# Designing a minibinder against a Trichophyton IgE-binding protein

The target is an IgE-binding protein from the fungus Trichophyton, or possibly one domain of it.

Target sequence: MRVMKKNPSREEYLQAYQSRFWVGGEPSTSCPDKSCSEIKETVLNGGKMDSLSVGVDGGQLIYLDADGALRYTSPSDPGMPPGSYMANLNYAYDWVFVPNQPGTWWWACPNPGLRKDYYQIFAPFSNITVPGIEDLSKSCYRADVAGFEYTGPLPATYVYN

The binder is a helical minibinder of 80 residues.

Starting sequence: MSYDDVQKKTAKELKKLLPLETQEKIGRQFIEVRQQVEDPEMRKKAFKLFEELMRIVKENNLSPKEIVELMEKLIEKYFQ

The two are predicted to dock like this:
Amino acid sequence: MRVMKKNPSREEYLQAYQSRFWVGGEPSTSCPDKSCSEIKETVLNGGKMDSLSVGVDGGQLIYLDADGALRYTSPSDPGMPPGSYMANLNYAYDWVFVPNQPGTWWWACPNPGLRKDYYQIFAPFSNITVPGIEDLSKSCYRADVAGFEYTGPLPATYVYN
Amino acid sequence: MSYDDVQKKTAKELKKLLPLETQEKIGRQFIEVRQQVEDPEMRKKAFKLFEELMRIVKENNLSPKEIVELMEKLIEKYFQ
Repeated sequence: MRVMKKNPSREEYLQAYQSRFWVGGEPSTSCPDKSCSEIKETVLNGGKMDSLSVGVDGGQLIYLDADGALRYTSPSDPGMPPGSYMANLNYAYDWVFVPNQPGTWWWACPNPGLRKDYYQIFAPFSNITVPGIEDLSKSCYRADVAGFEYTGPLPATYVYN
Repeated sequence: MSYDDVQKKTAKELKKLLPLETQEKIGRQFIEVRQQVEDPEMRKKAFKLFEELMRIVKENNLSPKEIVELMEKLIEKYFQ
């Protein structure tokens, strides 16, 4: 999955890190053996695009929390917070990954309390809350996310952390 | 037809003609066009772009490289 910024044009990876999605960097993964410690991509399962490509029992579901943050479940905390919902994500032949509510793009916002120097992905809800940001249009940027075919081994890794 | 419907239909037809590496190049070009269509006037231009793209692709036997180059030229024609 790739995150594309308009003005200036820039492309980064969409990365799963500590139950959230971020622009760039490396994903947070754990493997019981060495075969998956080298994956540097965040891979979603095809079809509904509502889960990560993982081998861990119970899988890892992708959802939007009440604050609009794009998140995924973990084995140690498999539930979703109240007010969360699974995004009806429309990854199709058009190569675009979009939130099914309310728009066709994502906010990429700084969240230095969680991860310094990286932007976090939020759905463009009218009521989203990003800590320390009063004006999203000033502090965040509009991002498009593209999904391209993954041709490596499946599952892509054991778990995203 | 909505913009999403036209984009999906066009992508479906092009995927039949293109290897995966070329699909990534075209996919990036589709995102470039999609970023323009919040403006209703730019949306009309995007519809014309997709119509002309598919007309030329259907009327000619273009290679994958030629399809990428055509898309680049059409983006320049309609958005520059």

The site on the target is built from strands and their adjoining loops. It includes the stretch from Tyr91 to Val98, the early residues Arg2, Met4, Lys6 and Glu11, and, later in the chain, Thr104, Asp144, Phe148 and Glu149. The binder faces it with two helices and a loop.

Every structure and change in binding here is predicted, and none is measured. Each step mutates the binder, working from the best design so far.

## Step 1: glutamate 24 to lysine, isoleucine 26 to methionine

On the binder's second helix, Glu24 rests against the target's Phe148 and Ile26 against its Trp95. Does changing them to lysine and methionine affect binding?

It seems to: predicted binding weakens, and the starting design stays. No reliable bound structure emerges, so the new contacts are unknown. Lysine may be repelled by the target's nearby Arg2, but the two mutations cannot be separated here.

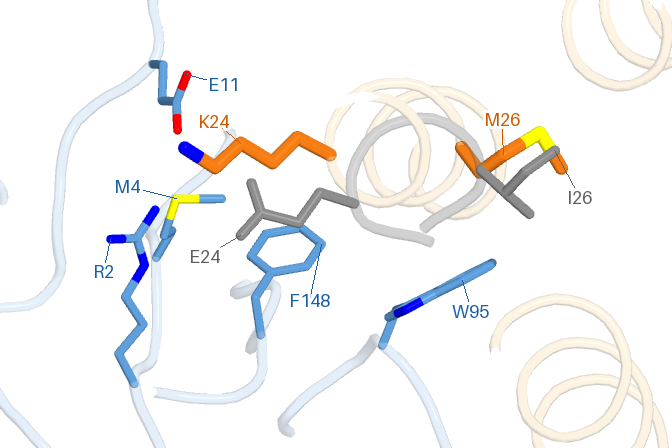
Glutamate 24 to lysine and isoleucine 26 to methionine near the target's Arg2, Trp95 and Phe148, with old side chains gray, new ones orange and target residues blue. Throughout, dashed lines are the polar contacts of just the one model drawn; some don't hold up in repeat predictions, and the text doesn't count them.

## Step 2: phenylalanine 30 to glutamine, glutamine 35 to proline

Further along that helix, Phe30 leans on the target's Trp95, while Gln35 hydrogen-bonds to its Lys6 and Asp144. Do glutamine at 30 and proline at 35 raise, lower or preserve binding?

They are predicted to lower it, and both are dropped. The binder's placement is again uncertain. Proline tends to disrupt helices and glutamine is a polar partner for a tryptophan ring, so either could be responsible.

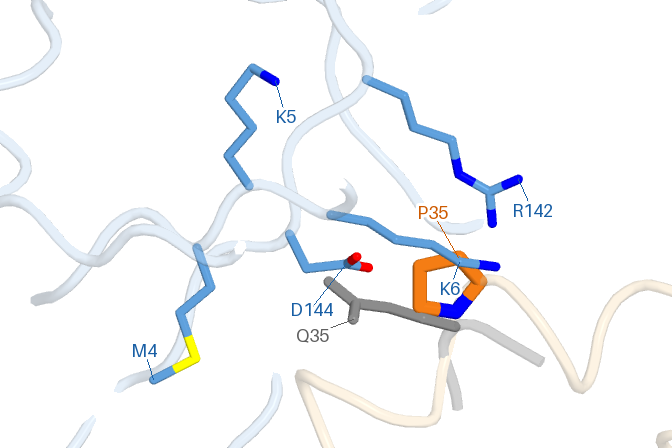
Glutamine 35 to proline, laid onto the earlier design's pose, near the target's Lys6 and Asp144.

## Step 3: valine 6 to leucine, glutamine 7 to arginine, phenylalanine 30 to valine

On the first helix, Val6 has no lasting contact with the target, and Gln7 only grazes its Val96. Phe30 still lies on the target's Trp95. With leucine, arginine and valine in their respective places, does the binder hold less or more avidly?

More avidly, by prediction, and this becomes the best design so far. Arg7 forms a salt bridge with the target's Asp94, Val30 keeps the Trp95 contact, and Leu6 stays clear of the interface. Elsewhere, the binder's Glu24 pairs with the target's Arg2, its Arg34 bonds to Thr104, and its Glu38 trades Arg142 for Lys6. The new charge pairs plausibly help, though no one mutation can claim the gain.

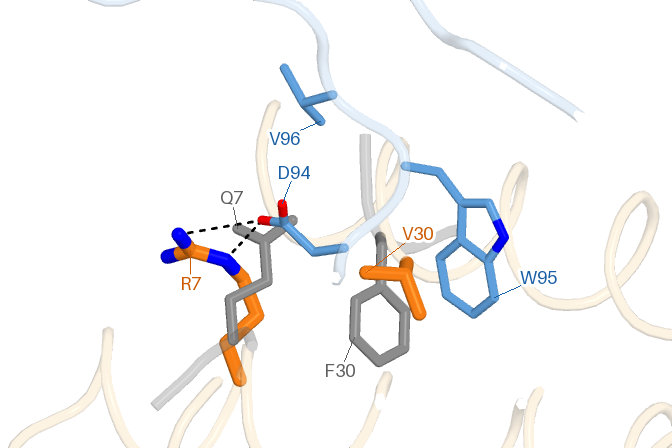
Glutamine 7 to arginine and phenylalanine 30 to valine beside the target's Asp94, Trp95 and Val96.

## Step 4: glutamate 38 to methionine

Glu38, in a binder loop, now has that salt bridge to the target's Lys6. What does methionine here do to complex formation?

It is predicted to leave it about the same, so glutamate stays. Met38 just brushes Lys6, and the binder's Arg28 loses some contact with the target's Glu11. The bridge seems to contribute little, perhaps because water competes well for charges on a loop.

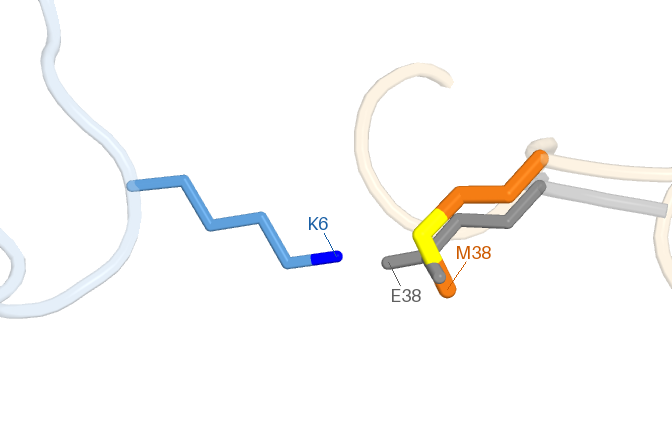
Glutamate 38 to methionine beside the target's Lys6.

## Step 5: lysine 8 to tyrosine, glutamate 32 to glutamine

Lys8, on the first helix, only skims the target's Tyr93, and Glu32, on the second, makes no regular contact. Do tyrosine at 8 and glutamine at 32 make a better binder?

Yes, predicted binding goes up, and both are carried forward. Tyr8 lies across the target's Ala92, Tyr93 and Asp94, while Gln32 remains out of contact. The ring's broader coverage is a likely reason, although removing the charge at 32 could also matter.

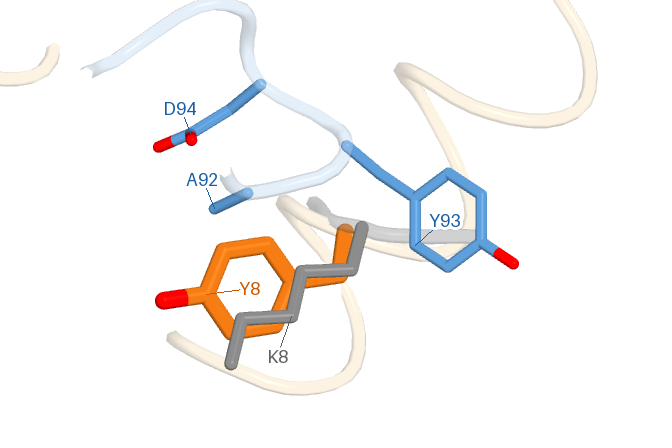
Lysine 8 to tyrosine beside the target's Ala92, Tyr93 and Asp94.

## Step 6: glutamate 24 to aspartate, arginine 34 to isoleucine

Glu24 pairs with the target's Arg2 and touches Phe148, though it lies near the like-charged Glu11. Arg34, also on the second helix, rests on the target's Val96, hydrogen-bonds to Thr104 and bridges to Asp144. Which way does affinity move with aspartate at 24 and isoleucine at 34?

Sharply downward in the prediction, with no dependable complex, and neither is kept. Aspartate retains the charge but may lack the reach, and isoleucine cannot supply arginine's polar bonds.

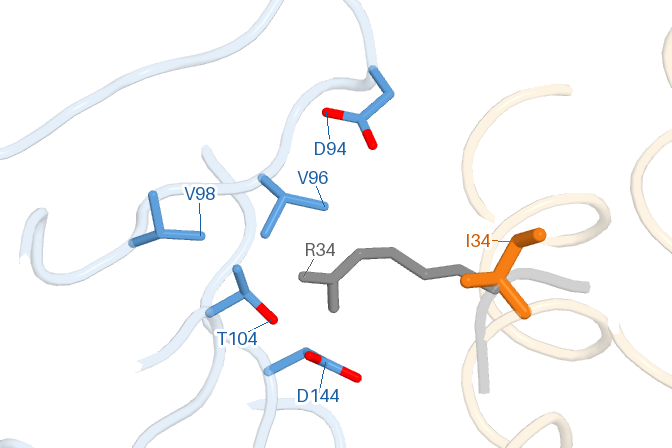
Arginine 34 to isoleucine, laid onto the earlier design's pose, near the target's Val96, Thr104 and Asp144.

## Step 7: glutamate 24 to leucine

Now Glu24 changes alone, from its place against the target's Arg2 and Phe148. Does leucine affect binding?

It seems to: predicted binding weakens greatly, no trustworthy pose is found, and glutamate stays. Leucine might suit the phenylalanine ring, but it cannot pair with arginine. A negative charge on a long enough side chain would fit this result and those with lysine and aspartate.

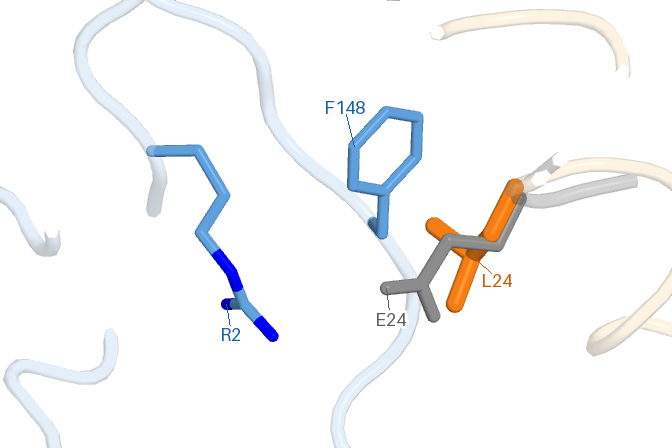
Glutamate 24 to leucine, laid onto the earlier design's pose, beside the target's Arg2 and Phe148.

## Step 8: arginine 7 to glutamate, leucine 20 to lysine, aspartate 39 to threonine

Arg7 bridges to the target's Asp94, and Leu20, on the second helix, touches its Glu149. Asp39, in a loop, has no persistent partner. Do glutamate, lysine and threonine at these respective positions raise, lower or preserve binding?

They lower it greatly in the model, which cannot settle on a pose, and all are discarded. Glu7 would face Asp94 with a like charge, making it a natural suspect, but the other mutations may share the blame.

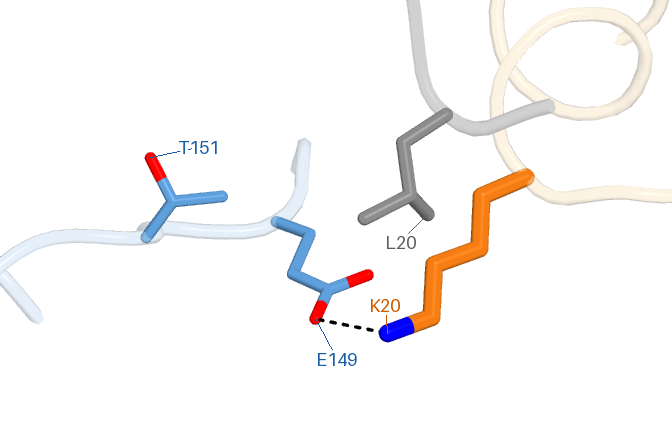
Leucine 20 to lysine near the target's Glu149 and Thr151.

## Step 9: isoleucine 26 to methionine

This mutation returns on its own, where Ile26 sits against the target's Trp95. Does the methionine variant bind less or more avidly?

It is expected to bind less avidly, so isoleucine remains. Met26 still touches Trp95, and the contacts do not explain the loss. Possibly the stiffer, branched isoleucine pays less to hold its position against the ring.

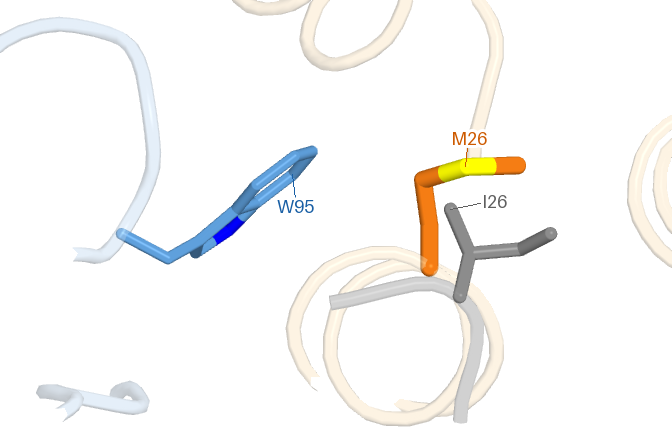
Isoleucine 26 to methionine beside the target's Trp95.

## Step 10: tyrosine 8 to glutamine

Tyr8 covers the target's Ala92, Tyr93 and Asp94. What does glutamine here do to complex formation?

It is predicted to favor it, and this is now the best design so far. Gln8 hydrogen-bonds to the backbone of the target's Tyr93 and Asp94, and to the Asp94 side chain. The binder's Lys15 also comes to rest on Tyr93. An amide both donates and accepts hydrogen bonds, which appears to suit this loop better than a ring does.

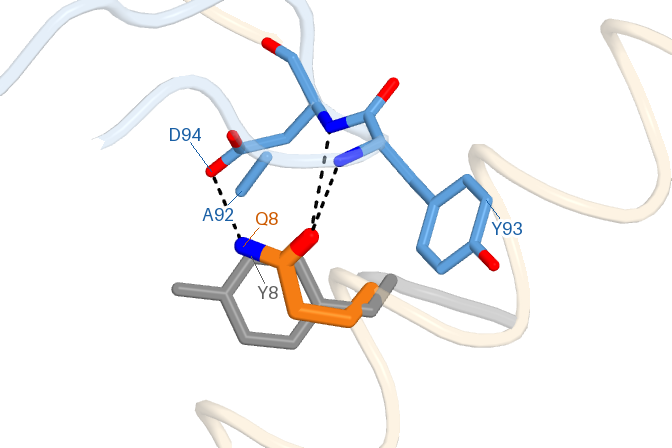
Tyrosine 8 to glutamine beside the target's Ala92, Tyr93 and Asp94.

## Step 11: lysine 12 to isoleucine

One helical turn along, Lys12 lies against the target's Tyr93. Does isoleucine make a better binder?

No, it is predicted to bind worse, and lysine stays. Ile12 reaches Tyr93, but the binder's Ala11 and Lys15 no longer nestle against that residue. Branching near the backbone may crowd the ring where a slender lysine leaves room.

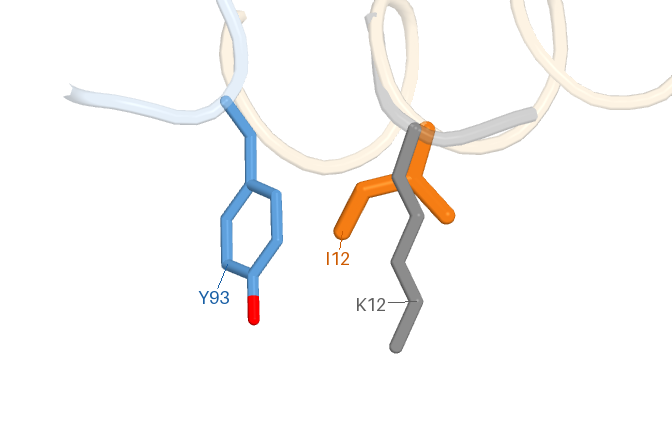
Lysine 12 to isoleucine beside the target's Tyr93.

## Step 12: leucine 20 to phenylalanine, arginine 34 to tyrosine

Leu20 touches the target's Glu149, and Arg34 engages its Val96, Thr104 and Asp144. Which way does affinity move with phenylalanine at 20 and tyrosine at 34?

Computed affinity moves steeply downward, and both are set aside. There is no credible pose to inspect. Tyrosine cannot form the salt bridge to Asp144, and either ring might be a poor fit.

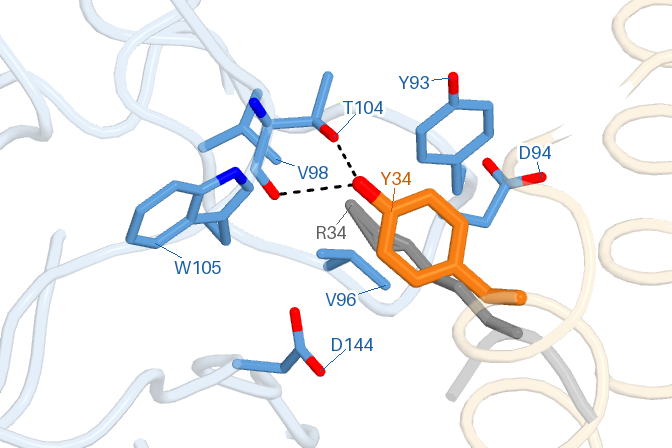
Arginine 34 to tyrosine near the target's Val96, Thr104 and Asp144.

## Step 13: arginine 28 to tryptophan

Arg28, on the second helix, bridges to the target's Glu11 and touches Met4 and Phe148, but lies close to the positive Arg2. Does tryptophan affect binding?

It seems to: predicted binding weakens, and arginine stays. Trp28 spreads over the target's Arg2, Met4, Glu11, Ala146 and Phe148, and hydrogen-bonds to Glu11. Yet the salt bridge is gone, as is the bond from the binder's Gln35 backbone to the target's Lys6. The extra surface apparently does not repay those losses.

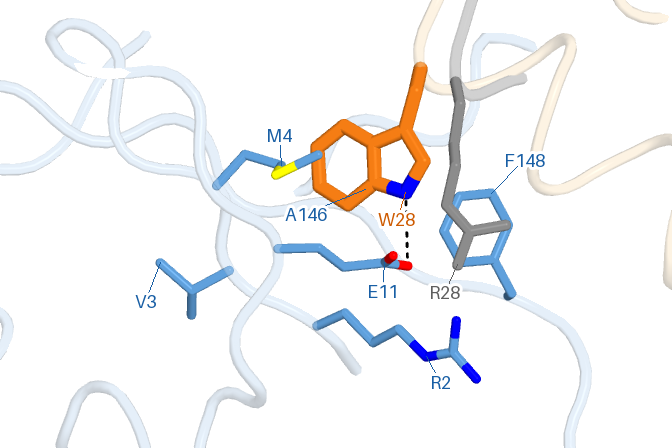
Arginine 28 to tryptophan among the target's Arg2, Met4, Glu11, Ala146 and Phe148.

## Step 14: glutamine 8 to arginine, leucine 17 to isoleucine, valine 30 to isoleucine

Gln8 hydrogen-bonds to the target's Tyr93 and Asp94, and Val30 touches its Trp95. Leu17, on the first helix, has no stable contact. Do arginine at 8 and isoleucine at 17 and 30 raise, lower or preserve binding?

They are predicted to lower it greatly, and none is kept. Arg8 touches the target's Ala92 and Asp94 without glutamine's hydrogen bonds. Ile30 still meets Trp95, and Ile17 stays off the target. The lost bonds probably matter, but either isoleucine could contribute.

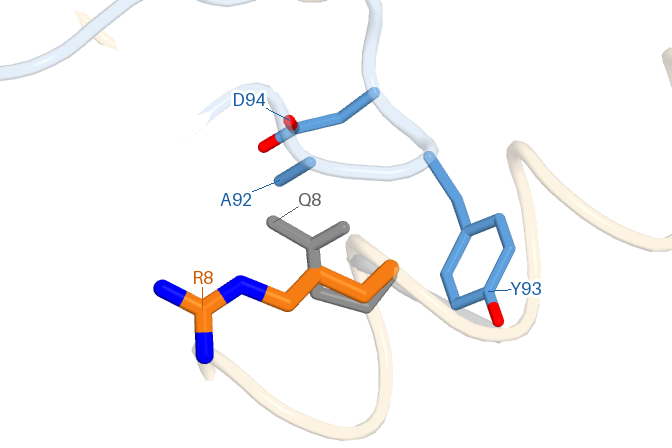
Glutamine 8 to arginine beside the target's Ala92, Tyr93 and Asp94.

## Step 15: arginine 7 to lysine, arginine 34 to lysine, glutamine 35 to methionine

Arg7 pairs with the target's Asp94, and Arg34 bonds to its Thr104 and Asp144. Gln35 hydrogen-bonds to the target's Met4, Lys6 and Asp144. With lysines at 7 and 34 and methionine at 35, does the binder hold less or more avidly?

Far less avidly, as modelled, so the best design so far stands. Both salt bridges survive, but Lys34 loses the bond to the Thr104 side chain and lies near the target's positive Arg142. Met35 keeps the backbone bond to Lys6 while giving up those to Met4 and Asp144. The binder's Gln8 also loses its bond to the Asp94 backbone. Keeping the charges seems insufficient when the hydrogen bonds around them thin out.

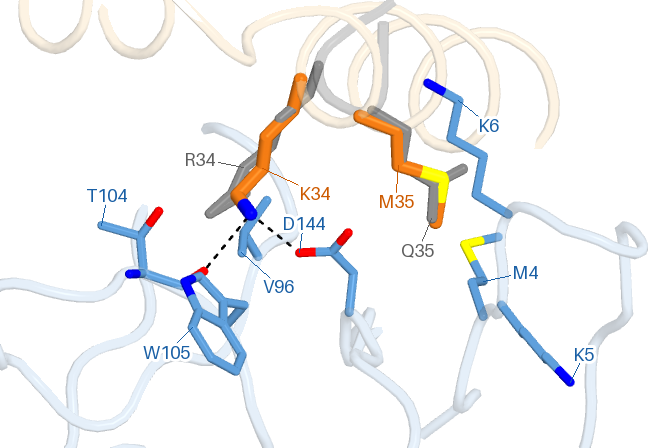
Arginine 34 to lysine and glutamine 35 to methionine near the target's Met4, Lys6, Thr104 and Asp144.

## Step 16: lysine 15 to arginine

Lys15, on the first helix, touches the target's Tyr93 and Trp95 and hydrogen-bonds to the Tyr93 backbone. What does arginine do to complex formation?

It is predicted to favor it, and the mutation is kept. Arg15 preserves those contacts and adds a hydrogen bond to the target's Tyr91, probably because its broad guanidinium group can serve several acceptors at once.

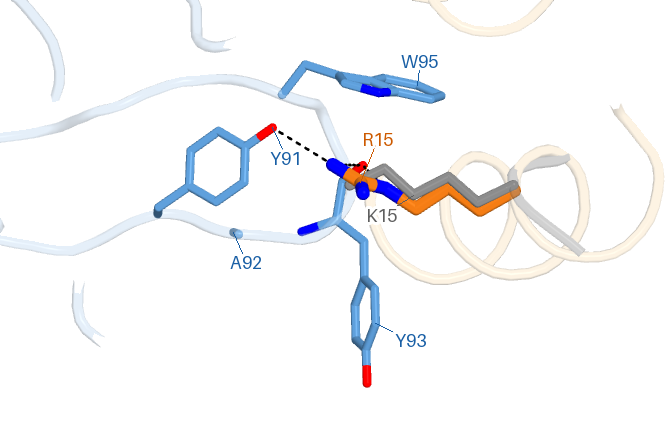
Lysine 15 to arginine beside the target's Tyr91, Tyr93 and Trp95.

## The final design

The design from step 16 is the best overall. It is predicted to bind far better than the start, with a confidently modelled interface, and its changed residues are Leu6, Arg7, Gln8, Arg15, Val30 and Gln32.

Final sequence: MSYDDLRQKTAKELRKLLPLETQEKIGRQVIQVRQQVEDPEMRKKAFKLFEELMRIVKENNLSPKEIVELMEKLIEKYFQ

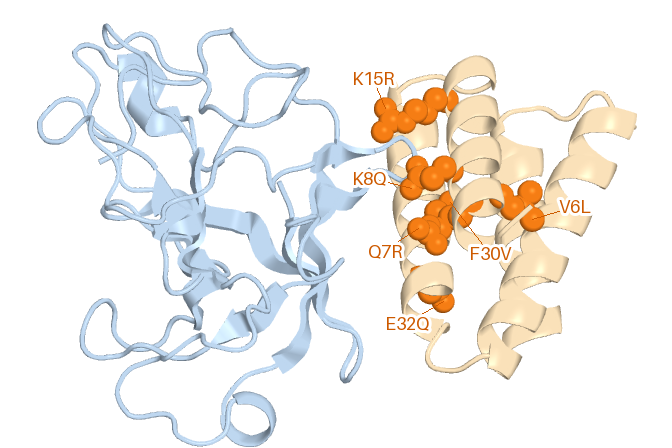
The whole final complex, with the target pale blue, the binder pale orange and side chains that differ from the start as orange spheres.

## What this target wants from a binder

Along the target's Tyr91 to Asp94, the predictions favor hydrogen bonding from the first helix, with glutamine at binder position 8 and arginine at 15. They also favor a slender lysine at 12 against Tyr93. Arginine at 7 complements Asp94, though it was never tested alone. Around the target's Trp95, the favored design places Ala11, Gln23, Ile26 and Val30, with isoleucine preferred to methionine at 26.

On the second helix, the predictions favor glutamate at 24 near the target's Arg2 and Phe148, and arginine at 28 facing Glu11, with Ile31 resting on Met4 and Val96. They also support Arg34 and Gln35 bonding around the target's Thr104, Asp144 and Lys6, and Leu20 by Glu149, although these three changed only alongside other residues. The charge at binder position 38 appears dispensable.

The predictions argue against giving up charge pairs or hydrogen bonds on the helices for hydrophobic bulk, and against assuming that a side chain of the same charge will do the same job.